Researcher: The target is a glutaredoxin family protein, possibly just one domain of it: MVNAMASLTLYGRAWCHLCDDMRTALAPLLAEYGAQLEVIDIDADPSLEARYNDWVPVLVHEGVELCHYHLDEARVRAALAGHHATPPR

The starting nanobody, numbered sequentially along its chain, is: QVQLQESGGGLVQAGGSLRLSCAASAAGLSIYLMGWYRQAPGKERAAAAAADDDGNTRAADSVKGRFTISRDNAKNTVYLQMNSLKPEDTAVYYCAAIVDYWVMRLYWGQGTQVTVSS

In silico complex, binder last:
Amino acid sequence: MVNAMASLTLYGRAWCHLCDDMRTALAPLLAEYGAQLEVIDIDADPSLEARYNDWVPVLVHEGVELCHYHLDEARVRAALAGHHATPPR
Amino acid sequence: QVQLQESGGGLVQAGGSLRLSCAASAAGLSIYLMGWYRQAPGKERAAAAAADDDGNTRAADSVKGRFTISRDNAKNTVYLQMNSLKPEDTAVYYCAAIVDYWVMRLYWGQGTQVTVSS
């Protein structure tokens, strides 16, 4: 079965309390919508660090920022609309 | 690879209790979220309860106060204590886990049937 899984991107860093909080809040939403989250460590890339250092965590979907610092659940739900977890066969 | 093994489902009378267990085996992986989801006949799969690796828990409003999730990180095992069961709790209960910090998505168990008779 081909599954069109929605994917969010979180620009964050290790040892980042706000980043950890955002990931924790996202986990049940990812499960509800059958989506995944890719976490990008901005400190592994100087250009990402320069761009995002003052804003982490930054949550992005399809190139569009949904929120930064704190999760905006309504924006995330709106971005993920139409994607739901598929039961195992 | 990640394998999730559910147990503890079955038939119970309304007002009764059941305890579900789910053990995860994951070579070299850490488990960041474990939870229970359920799918009643004719309905979409919905979250029942979840626990992260810091001890934070969530439960759906429909089961709040009746279901308690707990987690044993040493055994990679999550438990769902289900009390005051109602016929509307009848469903297949699926264990699910998020096992990768950098790519967070759910892995699913095979499911265990819970049937609550009136």

Modeller: Every structure and binding outcome here is computed, and none has been checked by experiment.

Researcher: The first trial is L33Y/R105L, in the nanobody's CDR1 and CDR3 loops. The start has no reliable pose, so neither old residue has contacts to name. Would you expect these swaps to loosen its hold?

Modeller: Yes, the predicted hold loosens. The variant has no reliable pose either, so contacts cannot explain why. The start remains the current lead.

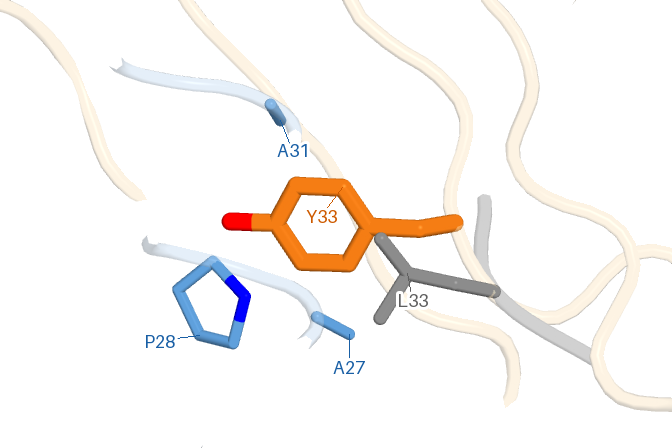
L33Y near target A27, P28 and A31, with the old side chain gray, the new one orange and target residues blue. Throughout, dashed lines are the polar contacts of just the one model drawn; a bond that most other predictions lack is treated as absent in the text.

Researcher: What would you expect from D100N/V103I, both in CDR3, again with no old contacts to go on?

Modeller: Much stronger predicted binding, so this becomes the current lead. A credible pose appears, with binder I103 against the target's strand residues Q36 and E38, and N100 grazing the target's helix residue R23. Isoleucine's extra carbon may improve the packing, but the swaps come together, so neither can take the credit.

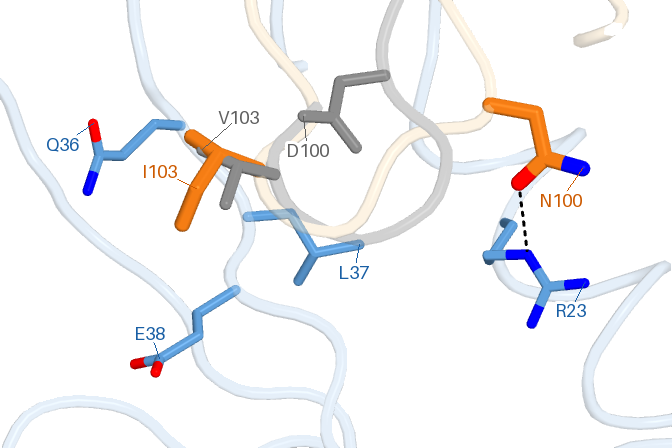
D100N/V103I with target R23, Q36, L37 and E38.

Researcher: Binder Y32, in CDR1, rests on the target's helix at R23, T24 and A27. Would dropping Y32R from the panel mean missing a better binder?

Modeller: No, predicted binding falls sharply, and no dependable pose remains. A flexible, charged chain probably cannot replace the ring's broad packing surface.

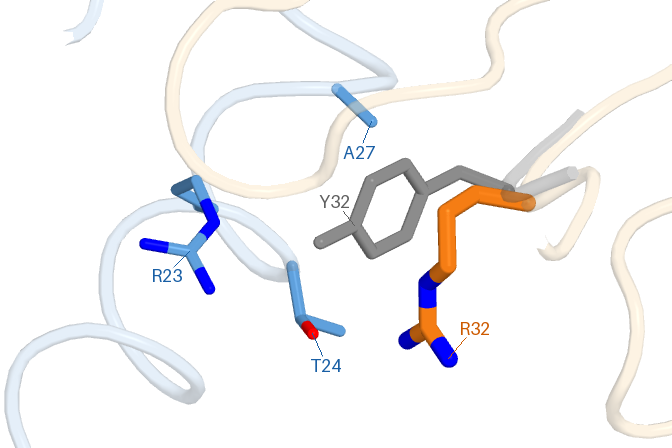
Y32R, laid onto the earlier design's pose, with target R23, T24 and A27.

Researcher: Binder R105 lies against target M5 and Q36. Does the R105M variant hold on as well?

Modeller: No, it is predicted to hold far less well, with no trustworthy pose. Methionine is also long and flexible, which suggests that arginine's charged, polar tip matters, although its contacts show only packing.

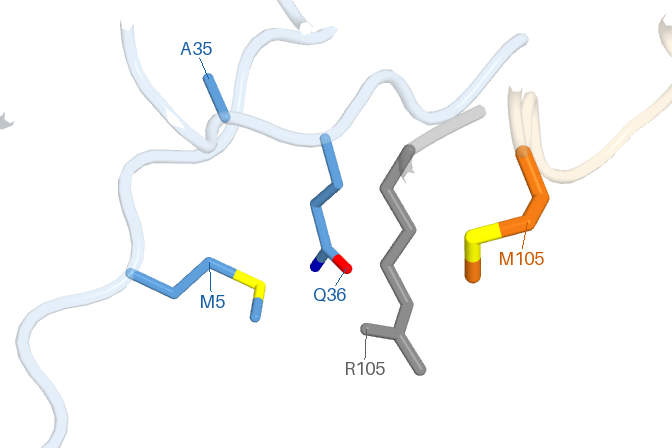
R105M with target M5, A35 and Q36.

Researcher: Binder I103 packs against target Q36 and E38. Is I103N a gain or a loss?

Modeller: A large predicted loss, and the pose becomes uncertain. Those target residues are polar, but their carbon stems probably suit a nonpolar neighbour. Isoleucine's branching also favors an extended backbone, useful beside a strand.

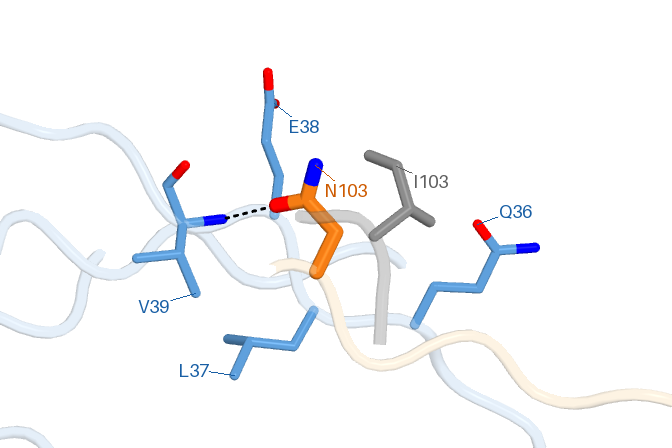
I103N with target Q36, L37, E38 and V39.

Researcher: Y32E replaces the binder ring lying on target R23, T24 and A27. Does it bind less or more avidly than the current lead?

Modeller: Far less avidly in the prediction, with no settled pose. Glutamate could in principle pair with R23, but both charges now fare badly here, pointing to the lost ring as the cause.

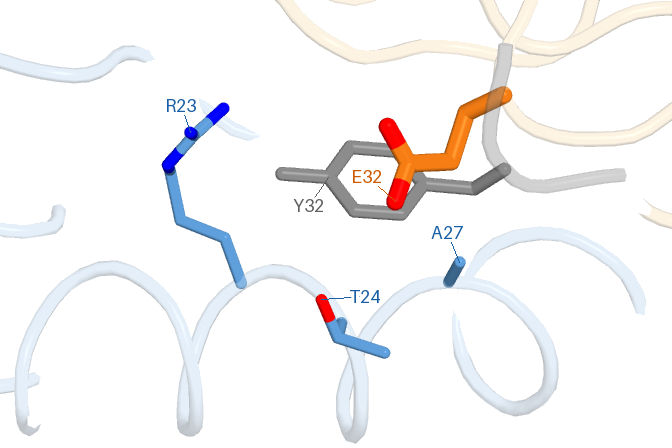
Y32E with target R23, T24 and A27.

Researcher: Would you expect R105F to loosen the hold, replacing the binder arginine that touches target M5 and Q36?

Modeller: Yes, the modelled hold loosens greatly, and the pose is no longer credible. As with methionine, a nonpolar surface seems a poor substitute for arginine's polar end.

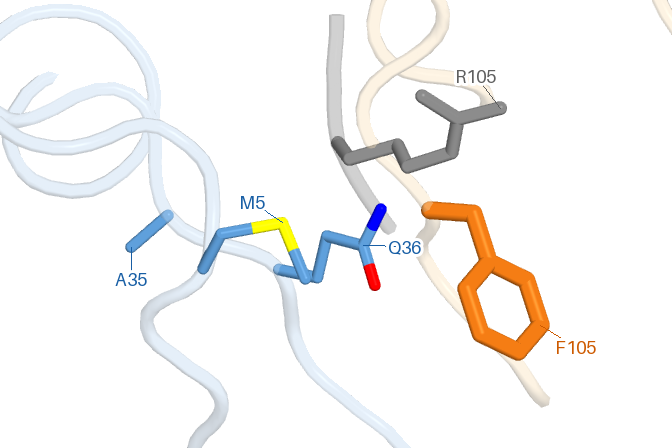
R105F with target M5, A35 and Q36.

Researcher: Binder N100 only brushes target R23. What would you expect from N100V?

Modeller: Expect much weaker binding, with no reliable pose. So light a contact hardly explains that. Asparagine may support a loop shape that branched valine resists, or offer R23 a polar partner.

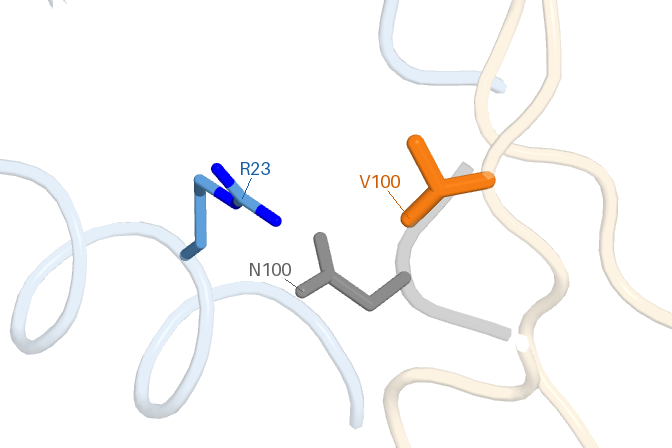
N100V with target R23.

Researcher: Binder S30, in CDR1, makes no consistent contact with the target. Would dropping S30R mean missing a better binder?

Modeller: Yes, keep it: it is predicted to bind better and becomes the current lead. R30 forms a hydrogen bond with target T24. Its length probably bridges a gap that serine cannot, adding a contact without sacrificing one.

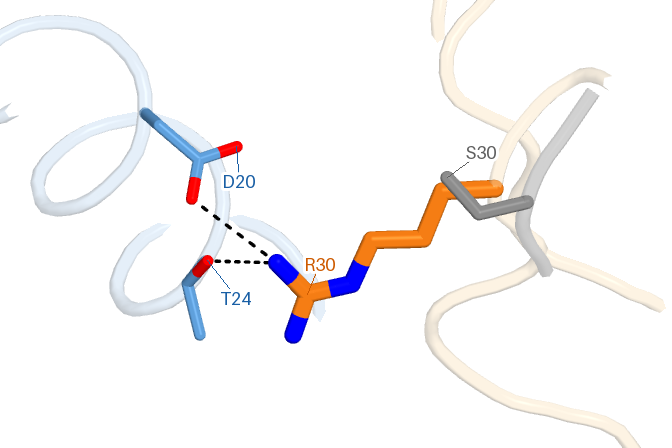
S30R with target D20 and T24.

Researcher: Binder Y32 covers target R23, T24 and A27. Binder M104 nestles against target R23, L30, L37 and V39, and its backbone hydrogen-bonds to that of L37. Does Y32I/M104F hold on as well?

Modeller: No, the predicted hold is far weaker, and no convincing pose emerges. Isoleucine removes the ring at 32, while rigid phenylalanine may fit poorly where methionine bends between helix and strand. Either swap could be responsible.

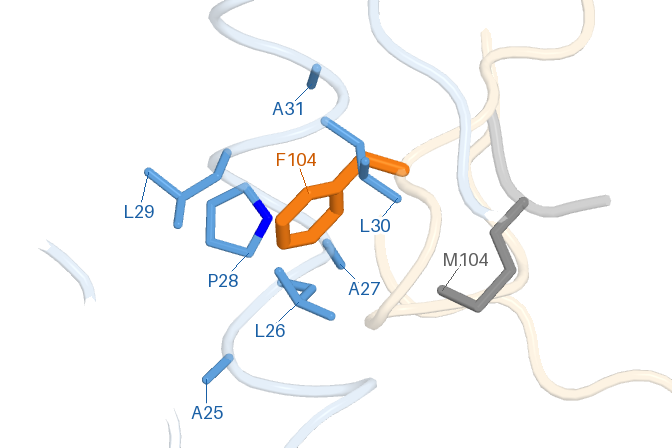
M104F from Y32I/M104F, laid onto the earlier design's pose, with target residues A25 to A31.

Researcher: Binder W102 leans on target E38 and shares a backbone hydrogen bond with target V39. Is W102P a gain or a loss?

Modeller: A large computed loss. P102 makes no lasting contact. Elsewhere, binder N100 loses a hydrogen bond that it makes to target R23 in the current lead, I103 leaves target E38, and M104 leaves target V39. New packing of binder R45 on target P87 and binder M104 on target A27 does not compensate. Proline lacks a backbone NH and restricts the chain, so it probably disrupts pairing with the strand.

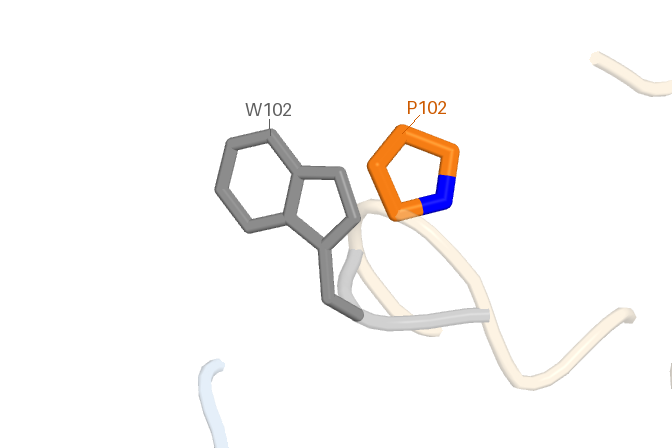
W102P, with the old binder laid onto the new pose and no target residue near enough to draw.

Researcher: Binder L106, in CDR3, touches target A31. Does L106Y bind less or more avidly than the current lead?

Modeller: Far less avidly, by prediction, and without a dependable pose. Alanine lets a partner approach the helix closely, so there may be too little room for a ring.

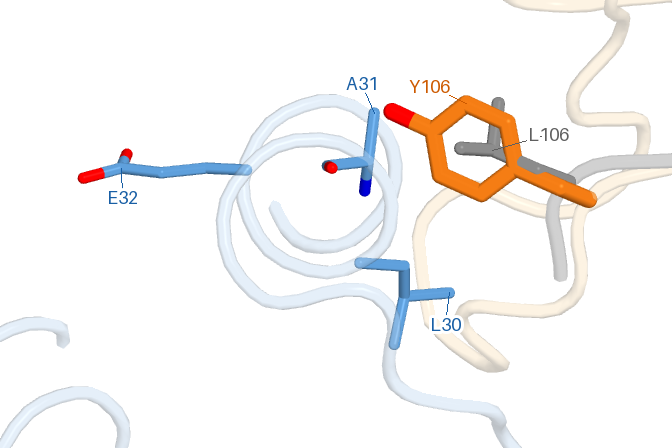
L106Y, laid onto the earlier design's pose, with target L30, A31 and E32.

Researcher: Would you expect L106F, replacing that same leucine against target A31, to loosen the hold?

Modeller: Yes, the predicted hold is again much looser and the pose uncertain. Phenylalanine lacks tyrosine's hydroxyl, so the ring's size or shape is the likelier problem in both.

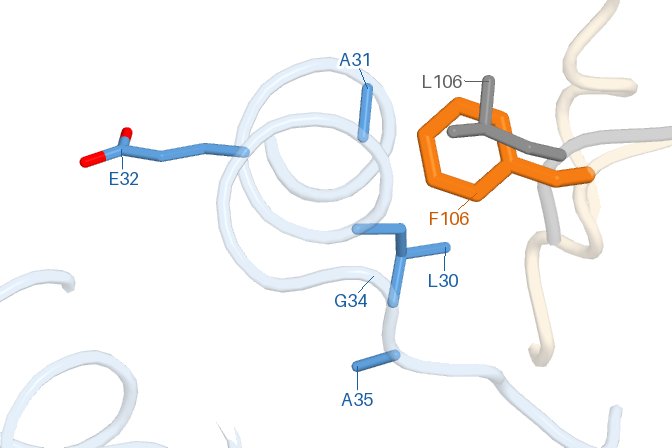
L106F, laid onto the earlier design's pose, with target L30, A31, E32, G34 and A35.

Researcher: In CDR3, binder I98 sits on target A27 and A31, and binder I103 on target Q36 and E38. What would you expect from I98A/I103K?

Modeller: Expect much weaker binding. The nanobody takes a different pose, with A98 making no steady contact and K103 against target Y69. Removing two branched nonpolar side chains plausibly undermines the original site, but their effects cannot be separated.

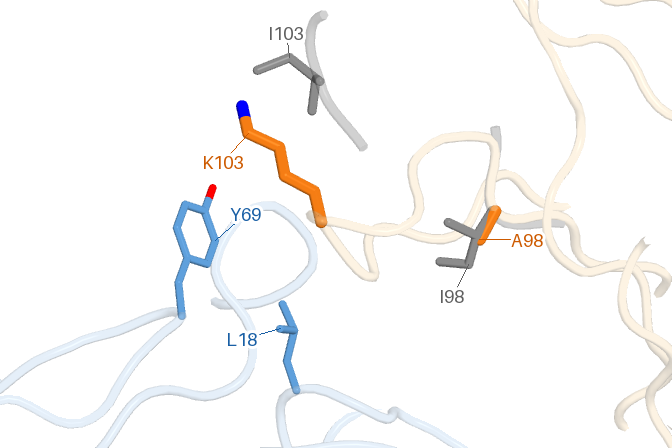
I98A/I103K, with the old binder laid onto the new pose, and target L18 and Y69.

Researcher: Y32W enlarges the binder ring that meets target R23, T24 and A27. Would dropping it mean missing a better binder?

Modeller: No, predicted binding declines steeply. The pose shifts, and W32 keeps only R23. Binder W102 gains packing with target V39 and D41, but the binder loses its hydrogen bonds from R30 to T24 and N100 to R23, and its R105 leaves target M5. Aromaticity alone seems insufficient: tyrosine's particular size and hydroxyl probably suit this spot.

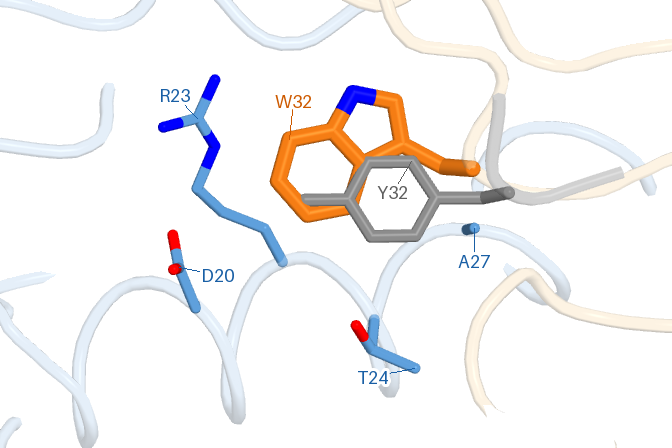
Y32W with target D20, R23, T24 and A27.

Researcher: With W102R replacing the binder tryptophan that packs against target E38 and pairs with target V39's backbone, does the variant hold on as well?

Modeller: Yes, and it is predicted to hold better, so it becomes the current lead. R102 keeps the backbone hydrogen bond to V39 and forms a salt bridge with E38. Unlike proline, arginine preserves the pairing, and its charge probably suits glutamate better than tryptophan's ring does.

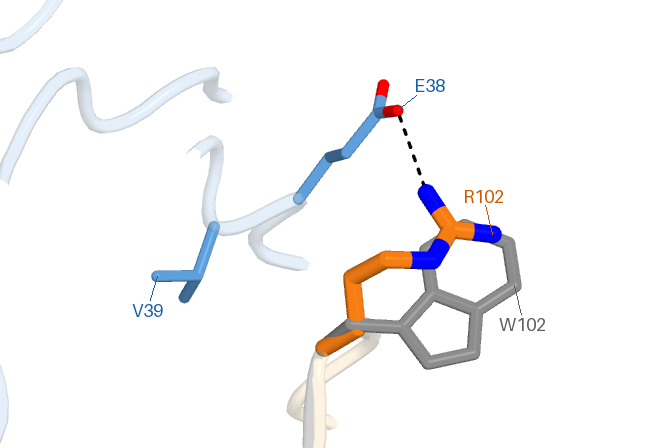
W102R with target E38 and V39.

Researcher: Which design is best overall?

Modeller: The one carrying S30R/D100N/W102R/V103I, which has a confidently modelled interface and far better predicted binding than the start: QVQLQESGGGLVQAGGSLRLSCAASAAGLRIYLMGWYRQAPGKERAAAAAADDDGNTRAADSVKGRFTISRDNAKNTVYLQMNSLKPEDTAVYYCAAIVNYRIMRLYWGQGTQVTVSS

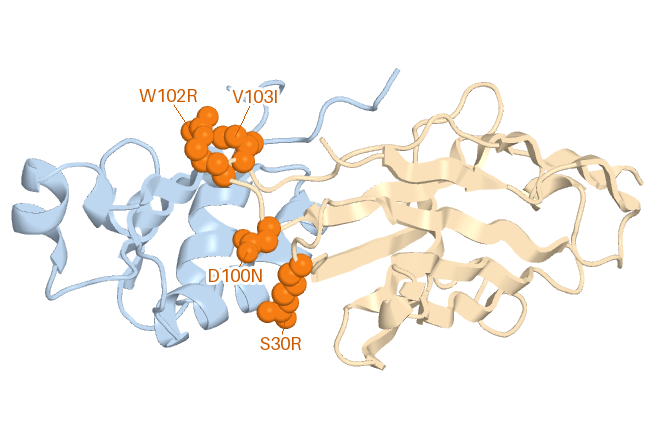
The whole final complex, with the target pale blue, the binder pale orange and side chains differing from the start as orange spheres.

Researcher: What does this target want from a binder?

Modeller: The predictions favor covering a helix and its neighbouring strand together. On the helix, they favor polar groups at one end: binder R30 hydrogen-bonds to target T24, and binder Y32 and N100 to target R23, with Y32 also packing against R23, T24 and A27. Further along, they favor aliphatic side chains, with binder I98 on target A27, L30 and A31, and binder L106 on A31.

On the strand, they favor backbone pairing of binder 102 and 104 with target V39 and L37. A positive side chain at 102 complements target E38, branched I103 covers target Q36 and E38, and R105 lies against target M5 and Q36. Flexible M104 spans target R23, L30 and L37, though it is never swapped alone.

The predictions argue against proline at 102, rings at 106, nonpolar replacements at 100 or 105, asparagine at 103, and trading Y32 for a charge or a larger ring.